Researcher: Our target is 8-oxo-dGTP diphosphatase from an Acetobacteraceae bacterium, possibly only one domain of it. Enzymes of this kind break down an oxidised DNA building block. The binder is an antibody Fv with a heavy chain (HC) and a light chain (LC), each numbered straight along its sequence.
Target sequence: MTSILLVSAALLINKNNQIIITQRPQGKPLAGLWEFPGGKVETGETPEEALQRELKEELNINALVKEMEPLSFASFTYPKFHLLMPLFVIRRWTGDLTPKENQALKAISLSELKNFDMPPADIPLIPLIESFLQNEIL
Starting design, HC and LC: VH: EVQLVESGGGLVQPGGSLRLSCAASGFTLDDIMTHWVRQAPGKGLEWVSAILAYDDITYYADSVKGRFTISRDNSKNTLYLQMNSLRAEDTAVYYCARPQFPEGSNRLLIVVWGQGTLVTVSS VL: DIQMTQSPSSLSASVGDRVTITCQASQDIILSGNWYQQKPGKAPKLLIYDSRKLLTGVPSRFSGSGSGTDFTFTISSLQPEDIATYYCQQHNWTLFTFGQGTKVEIK

The predicted pose of the binder on its target:
């Protein structure tokens, strides 16, 4: 039986309609790949609670659960586990966006995402994000 | 000093199988993705396969998908390419390669190459 | 599913000439064009990454430009040691593709 790993991820959108992505640092698994910020859901947490905790730990921001809009999820089989990764849209947070884990950080337009090497699980989300943003009232 | 050394090339008949090896030194294969790239005699470079570090996710070019298998043995720090159902078109020098990335670079850049090992598929 | 087409497939030029090689991708690429040099019997060597950035130690006579589907590699003043085959390369997320190569020779 393949175990399911639940990971919560954020589509952080700033006031300039830019998306925040972070690069996994040297010495970490998948070093050099760019990803949506987030992390594992721990025992006793909802995916939203895990995302709130991870964003504070990784990026020094506080995003309230009520500010999280579910968009979609990635579902991907790795050799040792199956990844299930809900993606939440977040447009409002407090604190200064500051990488705290030696990761590189970029704010980019959606059209620039194709120029970044990303984990395989994240790639199918890109068309869904494109459709969401094209239909959004700004 | 980072080094990659390929071995296991040779002459094989169409429909046959061969396993290539790539011994890595100066780094741990489990730390970064690694690649196979081939070059037919007198022809250009063709990317063949990659394996991601740690999680062992694999990628294949369409030309080899279903016939070739990339794998890694971390205890020997060795990358493998198992080639099955070989065809004349698979005749090439096979390189293993690994990337580097400048801090903040968008892409993993293939920088370090081995010397290559020749595979000839002929009757 | 990206195809890369280089032009020309070969060229001859004199020492000191400006040499230009073009590469056209079948899909829009941004900041993803890389350029490799390969001398006979040797493994490829990365020269230019992300369309225009020189790898450390690469001579300044090499340059790259372009965006979208079209990008360009230039040798501002060809030197004898620049005899090689040059490849454009890109990858879009998980697919890696090389152009067919451009052989550069001295007249």
């Amino acid at each position: 039986m393949t175990s399911i790993l639940l990971v919560s991820a954020a589509l952080l959108i700033n006031k300039n309609n830019q998306i925040i992505i972070t690069q996994r640092p040297q010495g970490k698994p998948l070093a050099g790949l760019w990803e949506f910020p987030g992390g594992k859901v721990e025992t006793g947490e909802t995916p939203e609670e895990a995302l709130q905790r991870e964003l504070k730990e990784e990026l020094n921001i506080n995003a309230l659960v009520k500010e999280m809009e579910p968009l979609s999820f990635a579902s991907f089989t790795y050799p040792k586990f199956h990844l299930l990764m809900p993606l939440f849209v977040i447009r409002r947070w407090t604190g200064d966006l500051t990488p705290k884990e030696n990761q590189a950080l970029k704010a980019i337009s959606l059209s620039e995402l194709k120029n970044f090497d990303m984990p395989p699980a994240d790639i199918p989300l890109i068309p869904l994000i494109e459709s969401f943003l094209q239909n959004e009232i700004l | 000093e980072v080094q990659l050394v390929e071995s296991g090339g040779g002459l094989v008949q169409p429909g046959g199988s061969l396993r290539l090896s790539c011994a890595a030194s100066g780094f741990t294969l489990d730390d970064i993705m690694t690649h196979w790239v081939r070059q037919a005699p007198g022809k250009g470079l063709e990317w063949v396969s990659a394996i991601l570090a740690y999680d062992d996710i694999t990628y294949y070019a369409d030309s080899v998908k279903g016939r070739f298998t990339i794998s890694r043995d971390n205890s020997k720090n060795t990358l493998y390419l198992q080639m099955n159902s070989l065809r004349a078109e698979d005749t090439a020098v096979y390189y293993c390669a690994r990337p580097q990335f400048p801090e903040g670079s968008n892409r993993l850049l293939i920088v370090v190459w081995g010397q290559g090992t020749l595979v000839t598929v002929s009757s | 599913d990206i195809q890369m087409t280089q032009s020309p497939s070969s060229l001859s030029a004199s020492v000191g000439d400006r040499v230009t090689i073009t590469c056209q991708a079948s899909q829009d690429i941004i900041l993803s064009g890389n350029w490799y040099q390969q001398k006979p019997g040797k493994a490829p060597k990365l020269l230019i990454y992300d369309s225009r950035k020189l790898l450390t130690g690469v001579p300044s006579r090499f340059s790259g430009s372009g965006s979208g589907t079209d990008f360009t590699f230039t040798i501002s003043s060809l030197q004898p040691e620049d005899i090689a085959t040059y490849y454009c390369q890109q990858h879009n997320w998980t697919l890696f593709t090389f152009g067919q190569g451009t052989k550069v020779e001295i007249k």
How does this design sit, and how far can we trust the picture?

Modeller: Everything here is computed: the structures are models, and each verdict compares predicted interfaces, not measured affinities. In the starting model, HC CDR-H2 lies over a greasy patch of the target. HC Leu52 packs on target Leu30 and Pro120, HC Tyr54 on Pro29, HC Asp55 on Tyr78, and HC Ile57 on Phe76, Tyr78 and Pro120. CDR-H3 runs past target Gln23, Gly32 and Trp34 towards Asp117, where HC Arg107 forms a salt bridge. From the light chain, LC His91 hydrogen-bonds to Asp117, LC Asp28 pairs with Lys114, and LC Trp93 packs on Lys114, Ile123 and Ile126.

Researcher: Trial 1 combines three edits: HC phenylalanine 101 to asparagine, HC arginine 107 to asparagine, and LC isoleucine 30 to tyrosine. Phe101 packs on target Gln23, Gln26, Ala31 and Gly32. Arg107 pairs with Asp117 and hydrogen-bonds to the backbone of Lys114 and Asn115. Ile30, in CDR-L1, packs on those last two. Would you anticipate weaker binding than the working design's?

Modeller: Yes, much weaker binding is predicted, so the starting design remains the working design. None of the three new side chains can be placed reliably. One likely factor is that asparagine has no charge to offer Asp117, though the edits can't be judged separately.

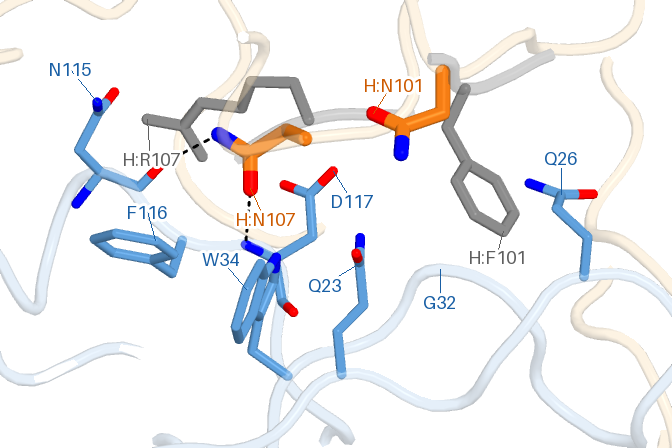
Close-up of HC arginine 107 to asparagine and HC phenylalanine 101 to asparagine, with old side chains gray, new ones orange and target residues, including Gln23, Gly32 and Asp117, blue. Throughout, dashed lines are the polar contacts of just the one model drawn; the description keeps to bonds found in a majority of the models.

Researcher: Trial 2 edits HC isoleucine 57 to serine, HC phenylalanine 101 to tyrosine and HC arginine 107 to tryptophan. Ile57 packs on target Phe76, Tyr78 and Pro120; Phe101 and Arg107 have the contacts just described. Would this variant lose its grip?

Modeller: Yes, its predicted grip loosens greatly, and the working design stays. The model gives no dependable position for any of the new residues. Serine is small and polar, probably a poor replacement for isoleucine against that greasy surface, but the blame is shared among three edits.

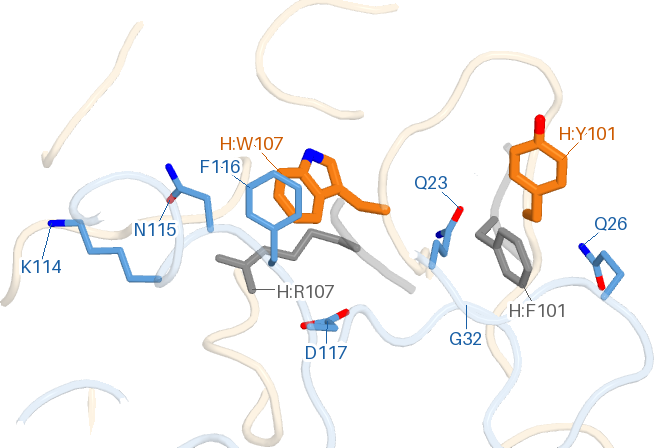
Close-up of HC phenylalanine 101 to tyrosine and HC arginine 107 to tryptophan, laid onto the earlier design's pose, near target Gln23, Gly32, Asn115 and Asp117.

Researcher: Trial 3 is a single edit in CDR-L3: LC histidine 91 to glutamine. The histidine hydrogen-bonds to target Asp117 and packs against it. How does the substitution alter the predicted interaction?

Modeller: The interaction is diminished, clearly though not drastically, and the working design is kept. Gln91 has no trustworthy placement. Glutamine is polar but lacks histidine's aromatic ring, which may be what is missed beside Asp117.

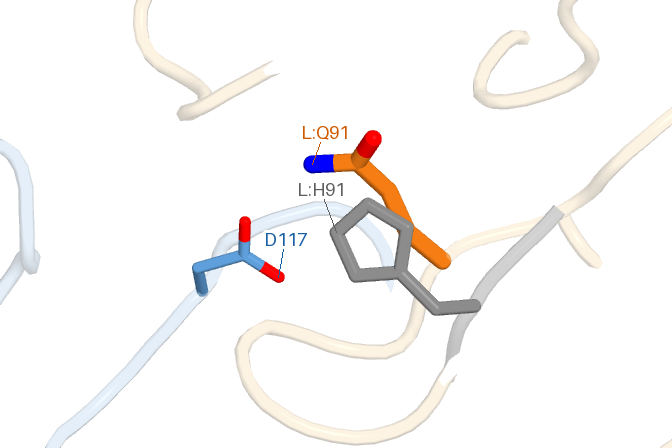
Close-up of LC histidine 91 to glutamine, laid onto the earlier design's pose, with target Asp117.

Researcher: Trial 4 edits HC aspartate 56 to serine, in CDR-H2. The aspartate only grazes target Pro79. Any predicted binding penalty?

Modeller: None, and no bonus either: the two are about level, so the working design is unchanged. Ser56 grazes Pro79 just as the aspartate did. With so little contact to begin with, there is probably little to lose.

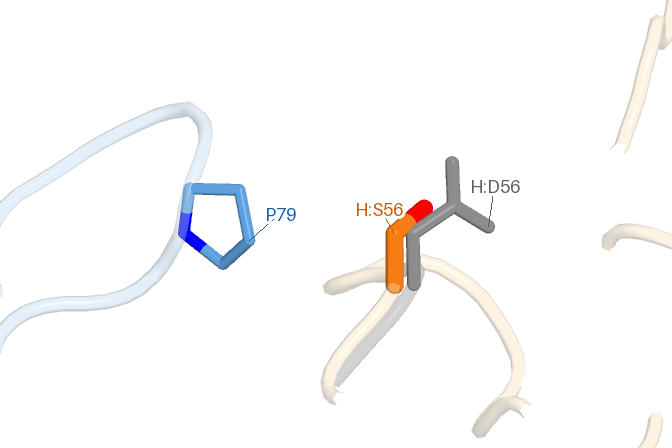
Close-up of HC aspartate 56 to serine beside target Pro79.

Researcher: Trial 5 edits HC asparagine 106 to proline, in CDR-H3. The asparagine's side chain hydrogen-bonds to target Lys106. The residue also packs on Phe116 and shares a backbone-to-backbone hydrogen bond with Asp117. What does the edit do to the predicted interaction?

Modeller: It tightens the interaction, and this variant becomes the working design. Pro106 keeps the Phe116 packing and the Asp117 backbone bond but gives up the bond to Lys106. HC Gly104 also loses its backbone bond to Lys106, and LC Ile30 its packing on Lys114. The contacts therefore don't explain the gain; proline's stiffness may steady the loop.

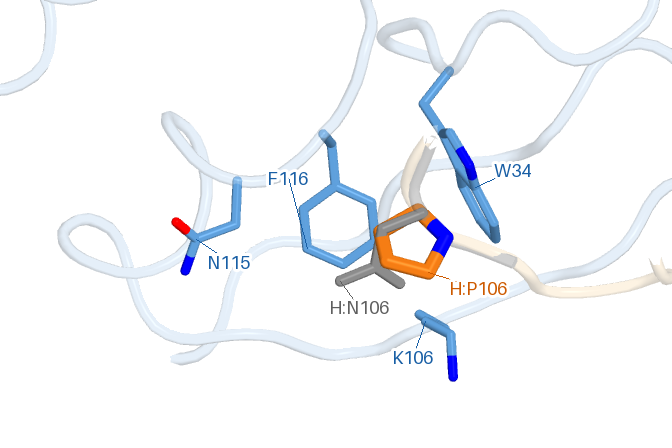
Close-up of HC asparagine 106 to proline, with target Trp34, Lys106, Asn115 and Phe116.

Researcher: Trial 6 edits HC glycine 104 to serine, also in CDR-H3. In the working design, this glycine's backbone hydrogen-bonds to target Gln23. Would you anticipate weaker binding?

Modeller: No, comparable binding is predicted, and the working design stays. Ser104 makes only slight contact with target Gln23, Trp34, Ala104 and Lys106, without the backbone bond. HC Phe101 also loses its packing on Gln23 and a backbone bond to Gln26. The level result despite these losses isn't explained by the contacts, though serine is at least small enough to fit.

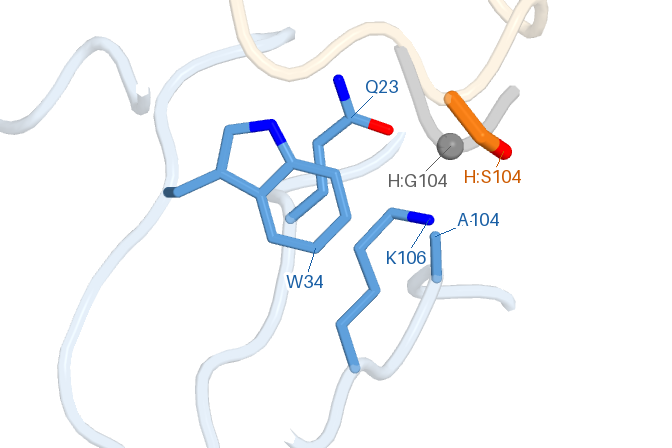
Close-up of HC glycine 104 to serine, with target Gln23, Trp34, Ala104 and Lys106.

Researcher: Trial 7 has three HC edits: isoleucine 57 to valine, arginine 107 to tyrosine and leucine 108 to isoleucine. Ile57 packs on target Phe76, Tyr78, Pro79 and Pro120. Arg107 hydrogen-bonds to the backbone of Lys114 and Asn115 and packs on Asn115 and Asp117. Leu108 packs on Gly32 and Leu33, with a backbone bond to Asp117. Does the variant lose its grip?

Modeller: Yes, by a large predicted margin, and the working design is retained. All three replacements lack a confident position. Valine and isoleucine are mild changes, so losing arginine's positive charge near Asp117 is the likelier cause, though the trial doesn't isolate it.

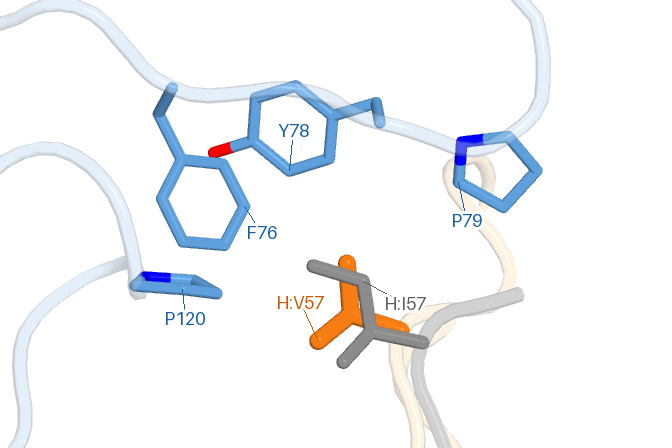
Close-up of HC isoleucine 57 to valine, with target Phe76, Tyr78, Pro79 and Pro120.

Researcher: Trial 8 returns to HC glycine 104, now to leucine. The glycine's backbone bond to target Gln23 is again the contact at stake. How is the predicted interaction altered?

Modeller: It is severely diminished, and the working design holds its place. Leu104 can't be positioned with any confidence. Serine is tolerated here, so the likely problem is leucine's bulk.

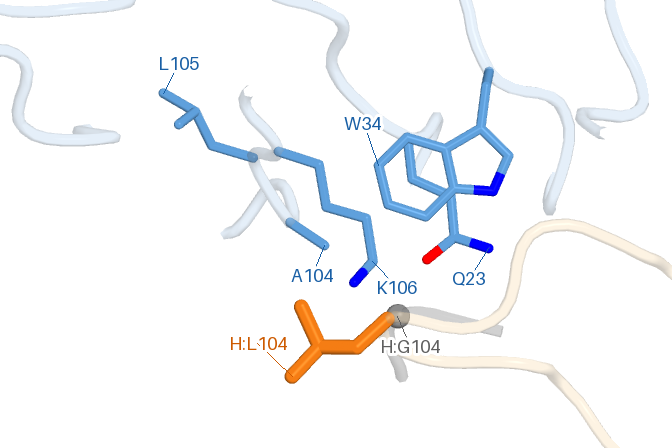
Close-up of HC glycine 104 to leucine, with target Gln23, Trp34, Ala104, Leu105 and Lys106.

Researcher: Trial 9 edits three CDR-H3 residues: HC proline 102 to glycine, HC serine 105 to asparagine and HC arginine 107 to isoleucine. Pro102 only skims target Gln23. Ser105 makes backbone bonds to Gln23 and Trp34, and Arg107 keeps its contacts with Lys114, Asn115 and Asp117. Any predicted penalty?

Modeller: Yes, a heavy one, so the working design is not replaced. The new side chains have no reliable placement. Isoleucine can't supply a positive charge near Asp117, a plausible contributor, but three edits changed together.

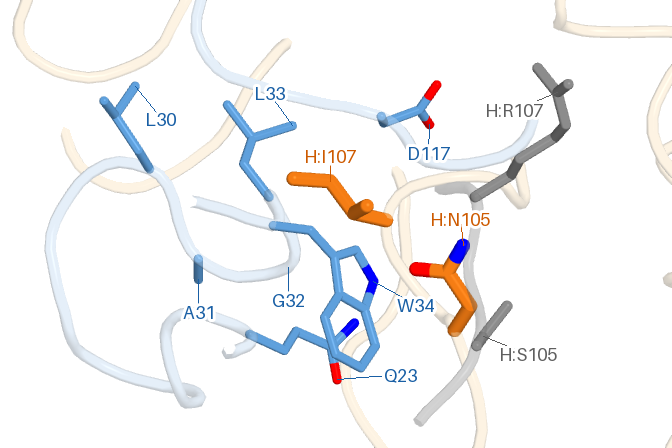
Close-up of HC arginine 107 to isoleucine and HC serine 105 to asparagine, laid onto the earlier design's pose, near target Gln23, Leu33, Trp34 and Asp117.

Researcher: Trial 10 edits HC aspartate 55 to leucine, in CDR-H2. The aspartate packs on target Tyr78. What does this do to the predicted interaction?

Modeller: It tightens it greatly, and the leucine variant becomes the working design. Leu55 packs on target Leu30, Tyr78 and Phe81. Nearby, HC Asp31 now packs on Lys28 and Pro29 and shares a backbone-to-backbone bond with Leu30. A greasy side chain probably suits this patch better than a charged one.

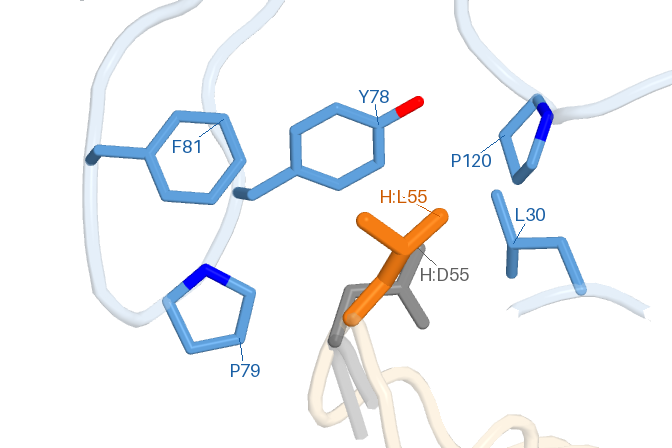
Close-up of HC aspartate 55 to leucine, with target Leu30, Tyr78, Pro79, Phe81 and Pro120.

Researcher: Trial 11 edits HC leucine 55 to glycine, HC tyrosine 59 to serine and HC phenylalanine 101 to histidine. Leu55 has the contacts just listed, Tyr59 merely brushes target Pro120, and Phe101 packs on Gln23, Gln26, Ala31 and Gly32. Would you anticipate weaker binding?

Modeller: Yes, far weaker binding is predicted, and the working design stands. Gly55 only grazes Pro79, Ser59 has no lasting contact, and His101 keeps just Gly32. HC Tyr54 does gain packing on Tyr78. Losing leucine's greasy side chain probably matters, though the other edits may contribute.

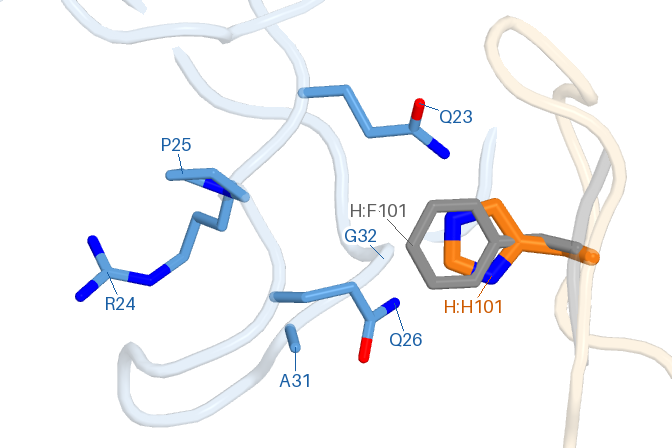
Close-up of HC phenylalanine 101 to histidine, with target Gln23, Gln26, Ala31 and Gly32 among the residues drawn.

Researcher: Trial 12 edits HC isoleucine 57 to methionine, HC phenylalanine 101 to serine and LC threonine 94 to phenylalanine. Ile57 now packs on target Tyr78 and Pro79, Phe101 is placed as before, and Thr94, in CDR-L3, has no stable target contact. Does the variant lose its grip?

Modeller: No, its predicted grip tightens, and it becomes the working design. Met57 packs on Phe76, Tyr78, Pro79 and Pro120, and LC Phe94 packs on Pro120. Ser101 has no lasting contact. HC Asp56 gains a salt bridge with Lys80, and HC Leu108 packs on Asp117. The added greasy contact may outweigh what Phe101 gave up, but the edits aren't separated.

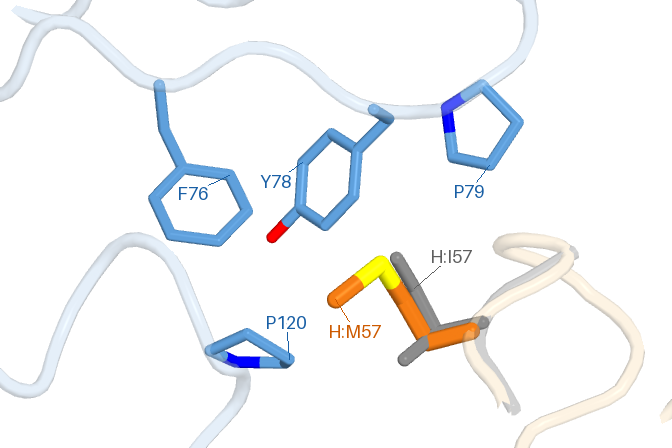
Close-up of HC isoleucine 57 to methionine, with target Phe76, Tyr78, Pro79 and Pro120.

Researcher: Trial 13 edits HC leucine 52 to glutamate, in CDR-H2. The leucine packs on target Leu30, Leu33 and Pro120. How does the predicted interaction change?

Modeller: It is greatly diminished, and the working design remains. Glu52 barely reaches Leu30 and Leu33 and loses Pro120, while HC Asp31 loses its packing on Pro29. A charged side chain is probably a poor match for such nonpolar neighbours.

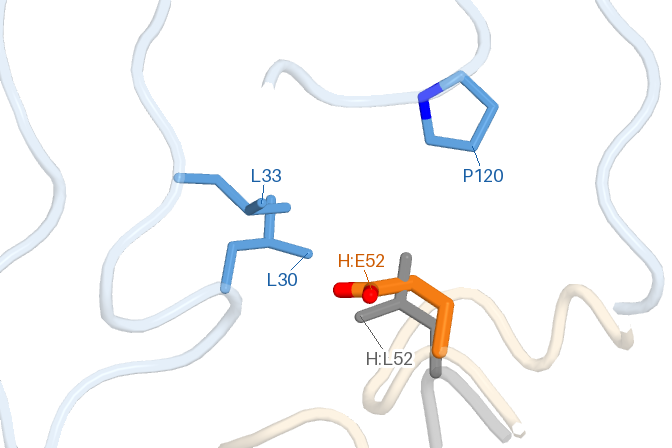
Close-up of HC leucine 52 to glutamate, with target Leu30, Leu33 and Pro120.

Researcher: Trial 14 edits HC aspartate 31 to valine, HC proline 106 to tryptophan and LC histidine 91 to arginine. Asp31, in CDR-H1, packs on target Lys28 and Pro29 and has backbone-to-backbone bonds with Leu30 and Ala31. Pro106 packs on Phe116 and has its backbone bond with Asp117; His91 hydrogen-bonds to Asp117. Any predicted penalty?

Modeller: Yes, a large one, and the working design is kept. No new side chain settles into a dependable position. Valine removes a negative charge near Lys28, which may hurt, but the contacts can't divide the blame.

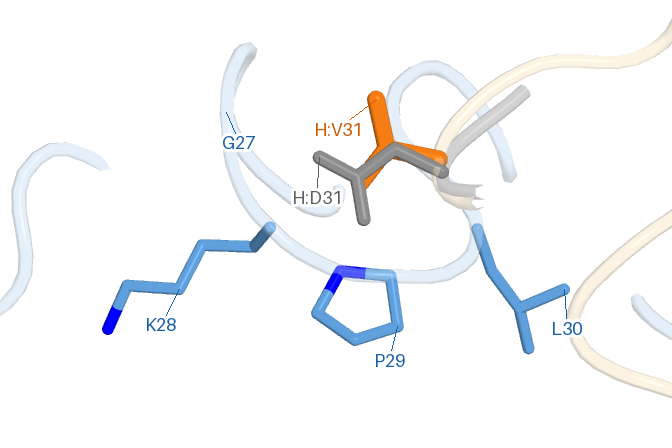
Close-up of HC aspartate 31 to valine, with target Gly27, Lys28, Pro29 and Leu30.

Researcher: Trial 15 edits HC leucine 52 to tryptophan, HC tyrosine 54 to leucine and LC phenylalanine 94 to tyrosine. Leu52 packs on target Leu30, Leu33 and Pro120, Tyr54 on Pro29 and Leu30, and Phe94 on Pro120. What happens to the predicted interaction?

Modeller: It loosens, plainly but not drastically, and the working design stays. Trp52 loses Pro120, and Leu54 hardly meets Pro29 or Leu30. LC Tyr94 does better, packing on Pro120 and Ile123 and hydrogen-bonding to the backbone of Met118. Elsewhere, HC Asp31 loses Pro29, HC Leu55 loses Phe81, and HC Asp56 loses its salt bridge with Lys80. Tryptophan's size may disturb its neighbours, though this trial can't prove it.

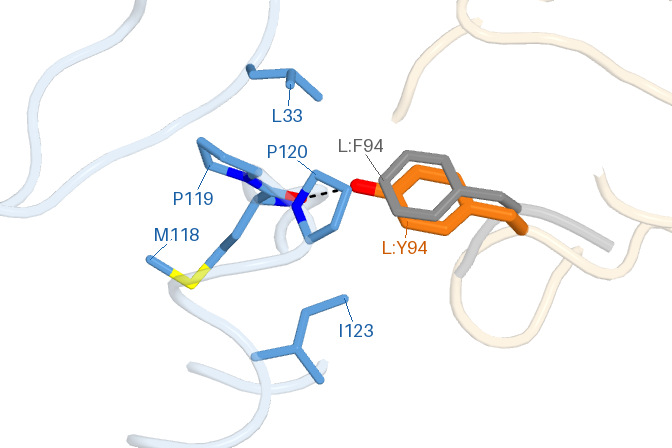
Close-up of LC phenylalanine 94 to tyrosine, with target Leu33, Met118, Pro119, Pro120 and Ile123.

Researcher: Which design is best overall?

Modeller: The trial 12 variant, predicted to be far better than the start. It carries HC Pro106, Leu55, Met57 and Ser101, plus LC Phe94.
Best design, HC and LC: VH: EVQLVESGGGLVQPGGSLRLSCAASGFTLDDIMTHWVRQAPGKGLEWVSAILAYLDMTYYADSVKGRFTISRDNSKNTLYLQMNSLRAEDTAVYYCARPQSPEGSPRLLIVVWGQGTLVTVSS VL: DIQMTQSPSSLSASVGDRVTITCQASQDIILSGNWYQQKPGKAPKLLIYDSRKLLTGVPSRFSGSGSGTDFTFTISSLQPEDIATYYCQQHNWFLFTFGQGTKVEIK

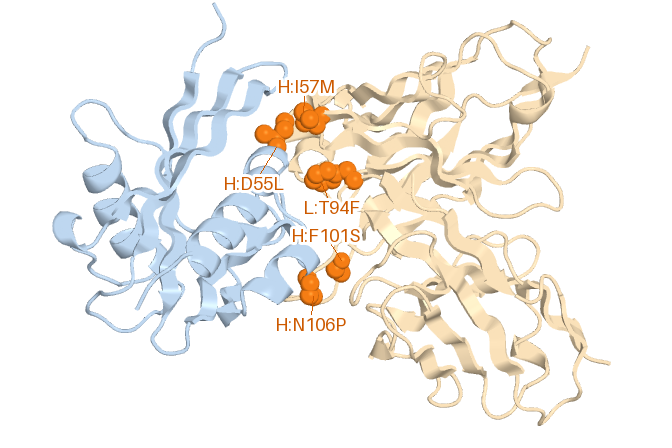
The whole final complex, with the target pale blue, the binder pale orange and the side chains that differ from the start shown as orange spheres.

Researcher: What does this target want from a binder?

Modeller: The predictions favor a greasy CDR-H2 over target Leu30, Leu33, Phe76, Tyr78, Phe81 and Pro120. HC position 55 wants leucine rather than aspartate, and position 52 wants leucine and not glutamate; both come from single edits. Methionine at 57 and LC phenylalanine at 94 belong to a winning combination, so their separate worth is unproven. Keeping HC Tyr54 looks prudent, though its only edit came in a group.

Around target Asp117, keep HC Arg107: all four replacements, each neutral, came in combinations that fared far worse. Keep LC His91 too, since glutamine alone weakens the prediction. At HC 106, proline is favored over asparagine. HC 104 needs a small residue: glycine or serine, not leucine. HC Phe101 seems dispensable, as the best design has serine there, but only alongside other edits.

Avoid charge within the greasy patch and bulk at HC 104. At the patch's edge, HC Asp31 and Asp56 sit near target Lys28 and Lys80, where acids make sense, but neither has been shown to be essential.